# Single changes to an antibody Fv against a Curtobacterium BLUF domain-containing protein

The target was a BLUF domain-containing protein from Curtobacterium, with the sequence: MLSLIYSSVATRSLDDDDLAGLLAQSRRANAENDITGVLLFRNGYFLQLLEGPDQAVRAKMATIKHDDRHTKVTVLTEELIEERQFPEWTMGYPAEDTDVEQAPGYRTTFDDLDAADGTQISSLPALRELIRWFRPSPR

The starting Fv (heavy chain H: and light chain L:, each numbered sequentially; target residues carry no prefix) was: VH: EVQLVESGGGLVQPGGSLRLSCAASGFKKKSLDIHWVRQAPGKGLEWVAYIYSSGSQTYYADSVKGRFTISADTSKNTAYLQMNSLRAEDTAVYYCARALGKFYGGPSPLAYWGQGTLVTVSS VL: DIQMTQSPSSLSASVGDRVTITCRASQSIAYGVAWYQQKPGKAPKLLIYSTKTLYSGVPSRFSGSRSGTDFTLTISSLQPEDFATYYCQQVAYFPGTFGQGTKVEIK

This is the structural model for those sequences.
Amino acid sequence: MLSLIYSSVATRSLDDDDLAGLLAQSRRANAENDITGVLLFRNGYFLQLLEGPDQAVRAKMATIKHDDRHTKVTVLTEELIEERQFPEWTMGYPAEDTDVEQAPGYRTTFDDLDAADGTQISSLPALRELIRWFRPSPR
Amino acid sequence: EVQLVESGGGLVQPGGSLRLSCAASGFKKKSLDIHWVRQAPGKGLEWVAYIYSSGSQTYYADSVKGRFTISADTSKNTAYLQMNSLRAEDTAVYYCARALGKFYGGPSPLAYWGQGTLVTVSS
Amino acid sequence: DIQMTQSPSSLSASVGDRVTITCRASQSIAYGVAWYQQKPGKAPKLLIYSTKTLYSGVPSRFSGSRSGTDFTLTISSLQPEDFATYYCQQVAYFPGTFGQGTKVEIK
């Protein structure tokens, strides 16, 4: 199956209702297409992981590229995987008061996005640490 | 560690109202994301409502929309379920529960449960 | 809404038996299934999340699997403390629908 991480630049601010609507729609569509993943929206950037069947993920990316809520959609990683990182989440989104800024790799990843106007990162390990941090722990 | 305690159950007539409370303790995060799940006597589990207090996001089962309102007071680490226009079929043990992990805004594996509070709707 | 069709509704088994409980989702939900154990007068306890991942403290005799929209809970060697009612729940999107439950009883 395919695992893909992209970044993008929001074209406008998202209020809580906009975000709730986006998440609800994405979760339903992703369930129907056997897609799981995580979405992070910070400092005007989207960062999203998508996991699922190759064709479903590629079709989802085609839809994402035409969404007018963002621009500069940039694929950061694309790889074949044997196991999902977020198998229970059709679209995980962290709580706003979660200490995501303390997550390993967050500062490096978002400093890079700021420096490149949302179009590249310099450390794949930093990005992977950030994504791994969202996985549930036994407590 | 994490503890959830329901209160406010009791006997009420059809058409009446009742407010349930879910007091949470033992977690460090400010956000309060609480599910309500009910179980009628001798029956299965039914998801009822969800709140994410930091984002003011609420979701309801169709069976309770327009009659039940979920709310939260994060300063007291407490969620509430206001139940209006109660019917006999609302008779159940009401559990509050909290999900596993750092995500919000969806149904989730419910790792933490209270002991439940009984609501009986009867003439 | 996603329907979770759980079967059987009840079963009788002896200590040491292999027990299999199945839930079928009415549509694709990826791996978004959790399994719960409930004893009379108690709150449910989470056993398995993400279809096959054991929650903390759950014995290794419990396992979960997926084949398409069919999800299975297996108890490899039934113990006296495993006589309870079991529920599946889809956790892909709201409403988080439960199966009807399976009561596992002593034969």

All structures and effects on binding were predicted computationally, and none was measured.

## H:K29S

The first design placed serine at H:K29, a CDR-H1 lysine that only grazed D97. Predicted binding was weaker than for the starting design. The variant could not be placed reliably on the target, but the lysine's charge may have favored this acidic loop even without close contact.

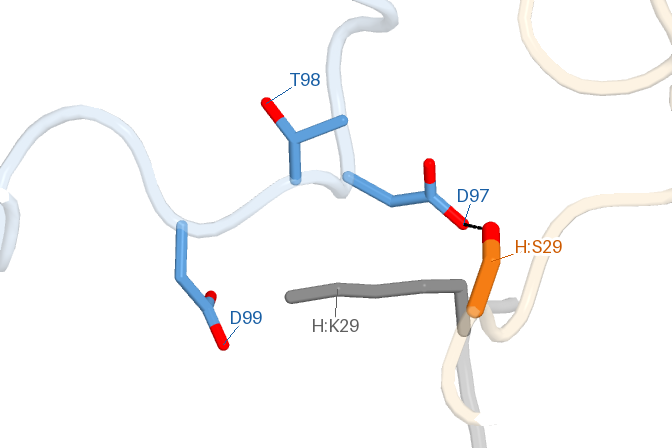
H:K29S near D97, T98 and D99, with the old side chain in gray, the new one in orange and target residues in blue. Each close-up shows one of several predicted models, with close polar atoms joined by dashes; the text counts only contacts that most of the models share.

## H:K102R

Arginine replaced H:K102 in CDR-H3. The lysine lay against W133, hydrogen-bonded to that residue's backbone, and paired its own backbone with that of A95. Predicted affinity decreased, and no dependable structure emerged. Since the charge was retained, the larger guanidinium group probably fitted less well beside W133.

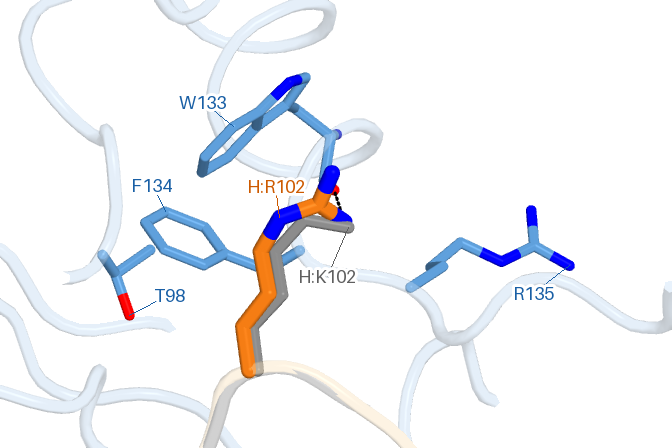
H:K102R beside T98, W133, F134 and R135.

## H:Y104K

H:Y104, changed here to lysine, rested on Y93, P94 and A95, while its backbone formed hydrogen bonds with R27 and Y93. The change was expected to hurt binding. The lysine's position was uncertain, but a flexible, charged chain was plausibly a poor substitute for a flat ring on this largely nonpolar surface.

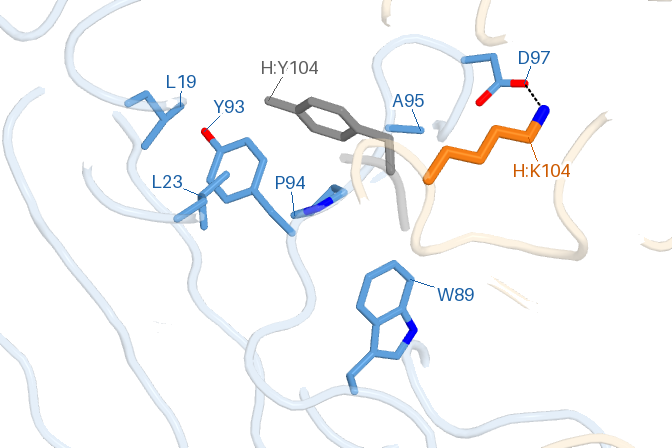
H:Y104K among L19, L23, Y93, P94 and A95.

## H:S31W

Tryptophan was introduced at H:S31, a CDR-H1 serine that hydrogen-bonded to D97 through both backbone and side chain. The modelled interaction got weaker. No trustworthy pose was obtained, leaving loss of the hydroxyl and crowding by the indole as possible causes.

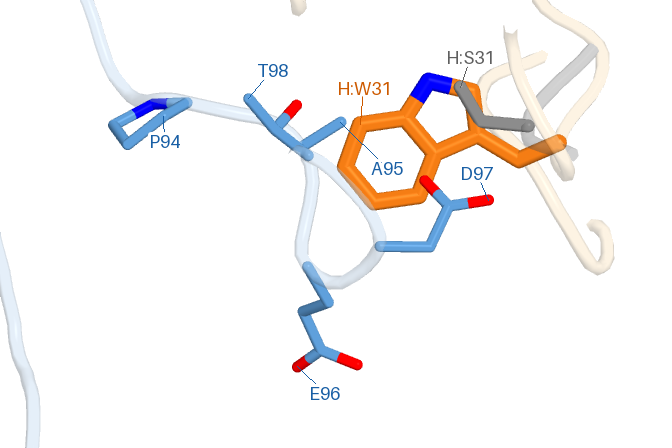
H:S31W laid onto the earlier design's pose, alongside the target loop from P94 to T98.

## H:Y52W

In CDR-H2, H:Y52 leaned on A95 and hydrogen-bonded to the backbone of E96. With tryptophan in its place, predicted binding was weaker, and the starting design remained the best design so far. The new contacts could not be established. Tryptophan is aromatic and can donate a hydrogen bond, but probably could not reproduce the reach of the tyrosine hydroxyl.

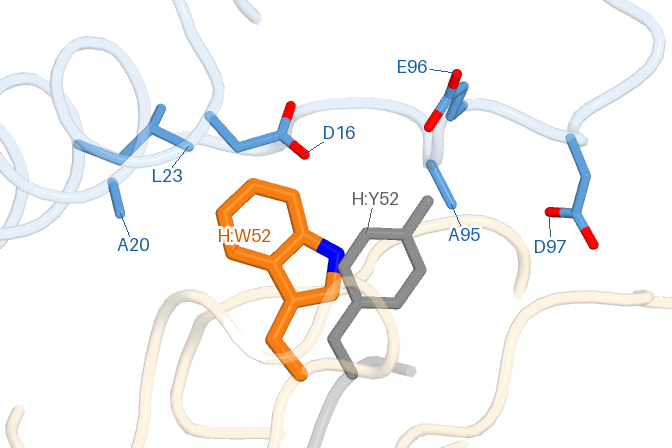
H:Y52W with A20, L23, A95, E96 and D97.

## H:F103L

Leucine replaced H:F103, whose ring extended from CDR-H3 into a pocket formed by V38, F86, W89, G92, Y93, P94 and F134. Predicted affinity decreased. Although the resulting arrangement was unclear, the smaller leucine presumably filled this aromatic pocket less completely.

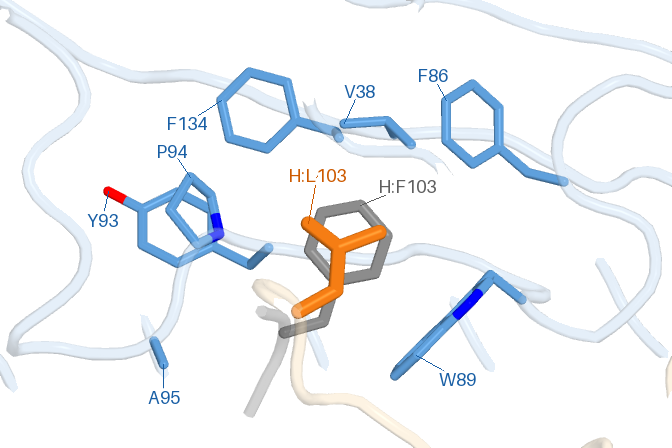
H:F103L surrounded by V38, F86, W89, Y93 and F134.

## L:A92N

In CDR-L3, L:A92 was changed to asparagine. The alanine had engaged T90 through a hydrogen bond from its backbone. The modelled interaction got much stronger, and this became the best design so far, with L:A92N carried forward.

In place of the T90 bond, L:N92 hydrogen-bonded to the backbone of P87. Elsewhere, H:K102 gained a backbone hydrogen bond to T98 and contact with F134, and L:Y31 bonded to D34. Contacts of H:Q57 with A20, H:G105 with R27 and L:S28 with A31 were lost. The amide probably satisfied a backbone group that a methyl could not, although the wider adjustment may also have contributed.

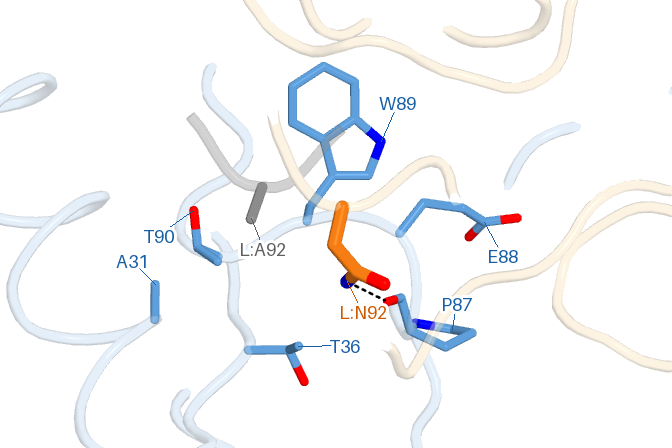
L:A92N beside P87, E88, W89 and T90.

## H:F103L with L:N92 present

The leucine change was repeated on the design carrying L:N92, where H:F103 occupied the same hydrophobic pocket. Predicted binding was much weaker than for the best design so far, again without a reliable pose. The light-chain gain apparently had not relieved the need for a ring in this pocket.

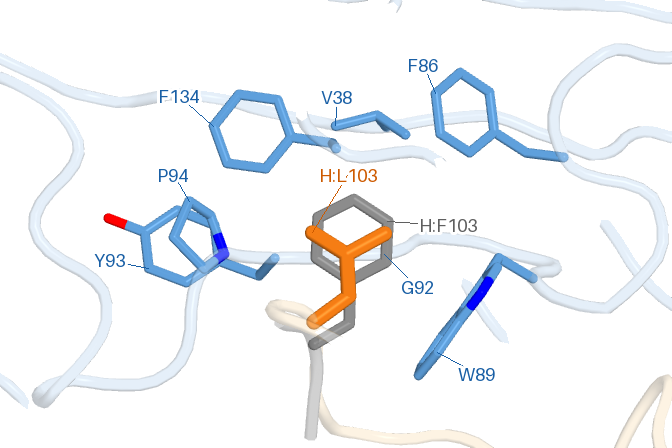
H:F103L among V38, F86, W89, G92, Y93, P94 and F134.

## L:N92V

Valine was then substituted for L:N92, the hydrogen-bond partner of the P87 backbone. Predicted affinity decreased sharply. The valine only brushed A31 and T90, while L:Y31 lost its contacts with D34 and L:Y49 its bond to P136. Restored hydrogen bonds from H:G105 and L:S28, and a salt bridge between L:R66 and D34, did not compensate. Neither alanine nor valine has a polar side chain, which supported the inference that asparagine's advantage came from its amide.

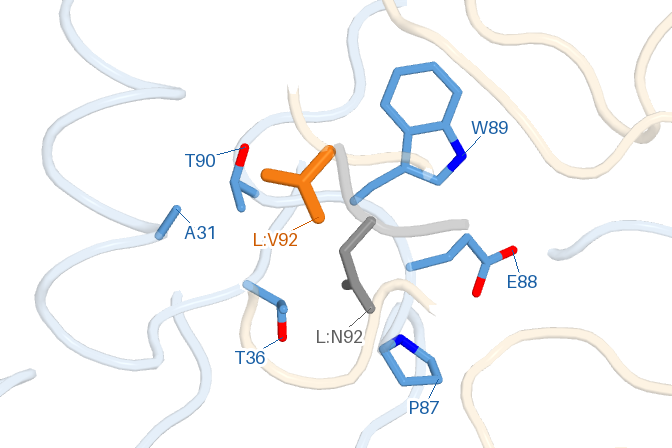
L:N92V near A31, T36, P87 and T90.

## H:Y52F

Phenylalanine removed only the hydroxyl of H:Y52, the residue that touched A95 and bonded to the E96 backbone. This was expected to hurt binding considerably. The structure remained uncertain, but the results for phenylalanine and tryptophan together suggested that a precisely placed hydroxyl mattered, beyond aromatic packing.

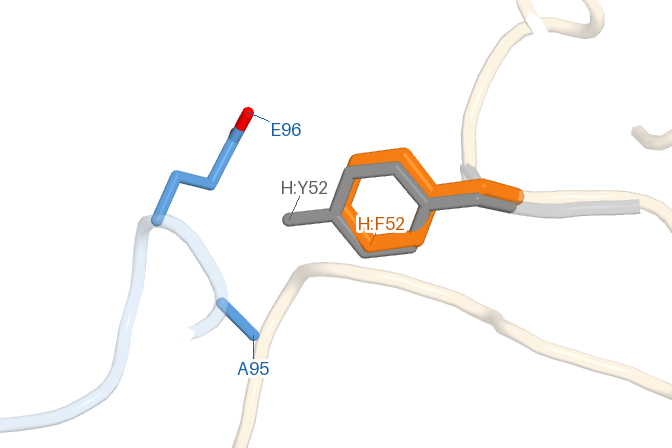
H:Y52F laid onto the earlier design's pose, next to A95 and E96.

## H:G101L

Leucine added a side chain at H:G101, a CDR-H3 glycine in marginal contact with P136. The modelled interaction got much weaker, and no binding geometry could be assigned with confidence. There may have been too little room for leucine, or the loop may have needed glycine's conformational freedom to position H:K102 and H:F103.

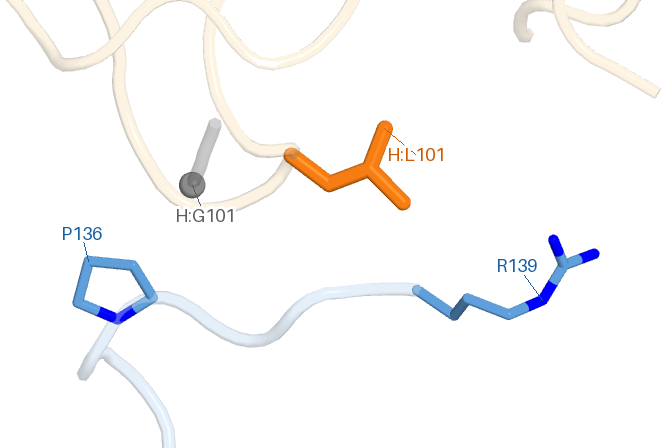
H:G101L laid onto the earlier design's pose, near P136 and R139.

## L:Y93L

L:Y93 in CDR-L3, which lay against the target's helical residue A31, was changed to leucine. Predicted affinity increased, making the design with both L:A92N and L:Y93L the best design so far.

Leucine kept the A31 contact. H:G105 regained its backbone hydrogen bond to R27 and L:A30 settled against R84, while L:Y31 lost contact with D34 and R84. A smaller nonpolar side chain may have let the Fv sit more comfortably against the helix, but the local contacts alone did not explain the gain.

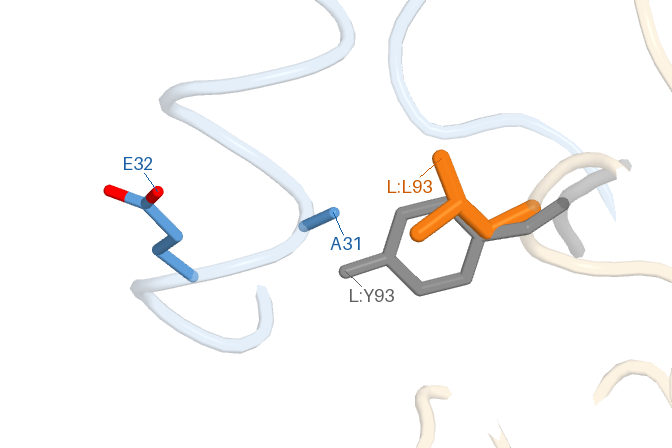
L:Y93L beside A31 and E32.

## L:K52R

Arginine replaced L:K52, a CDR-L2 lysine that formed a salt bridge with E83. Predicted binding was essentially unchanged, and the lysine was retained. Arginine preserved the bridge, and L:S56 picked up a contact with R139. Either positive group seemed able to serve E83.

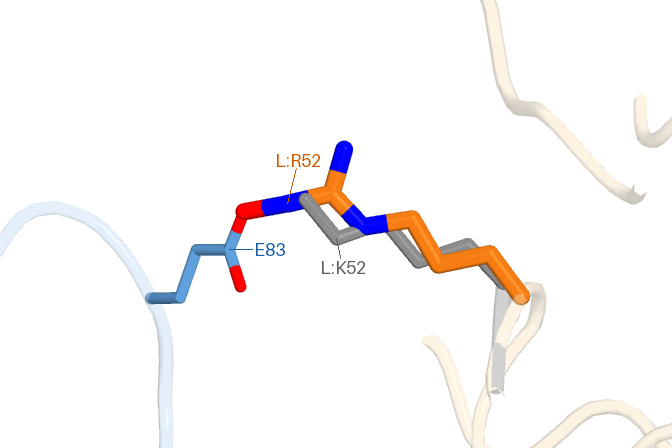
L:K52R with E83.

## H:K102V

Valine was placed at H:K102, which by now lay against T98, W133 and F134 and hydrogen-bonded with A95, T98 and W133. A large decrease in predicted affinity followed. Valine kept only the packing against W133, and L:A30 lost contact with R84. Taken with the arginine result, this suggested that the site favored lysine's combination of a long, slender chain and a compact charged tip.

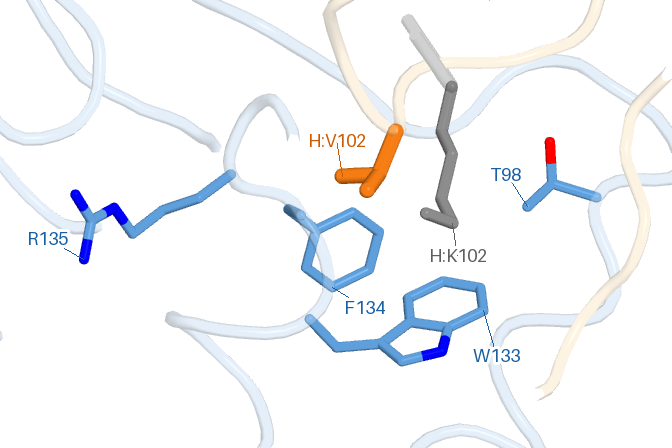
H:K102V among T98, W133, F134 and R135.

## The design carrying L:A92N and L:Y93L

The best design overall combined L:A92N and L:Y93L with an unchanged heavy chain. Its predicted binding was much stronger than that of the starting design, although the interface was modelled with only moderate confidence.

Its sequence was: VH: EVQLVESGGGLVQPGGSLRLSCAASGFKKKSLDIHWVRQAPGKGLEWVAYIYSSGSQTYYADSVKGRFTISADTSKNTAYLQMNSLRAEDTAVYYCARALGKFYGGPSPLAYWGQGTLVTVSS VL: DIQMTQSPSSLSASVGDRVTITCRASQSIAYGVAWYQQKPGKAPKLLIYSTKTLYSGVPSRFSGSRSGTDFTLTISSLQPEDFATYYCQQVNLFPGTFGQGTKVEIK

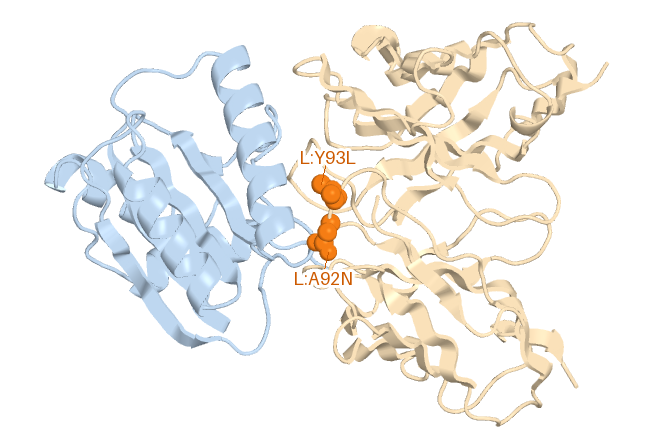
The whole final complex, with the target in pale blue, the binder in pale orange and the side chains of L:N92 and L:L93 as orange spheres.

## What the predictions favored

The predictions favored an interface centered on CDR-H3, with phenylalanine at H:103 filling the pocket around F86, W89 and F134, tyrosine at H:104 covering Y93 to A95, lysine at H:102 alongside W133, and glycine at H:101. The acidic loop at E96 and D97 was best matched by the hydroxyls of H:Y52 and H:S31, with H:K29 nearby.

On the light chain, they favored a hydrogen-bonding amide at L:92 for the P87 backbone, leucine over tyrosine at L:93 against A31, and either lysine or arginine at L:52 opposite E83. They argued against adding bulk at H:31 or H:101, giving up the rings at H:103 or H:104, or making L:92 nonpolar. Even conservative changes at H:52 and H:102 were expected to hurt binding, so these positions appeared to need a particular side-chain geometry as well as suitable chemistry.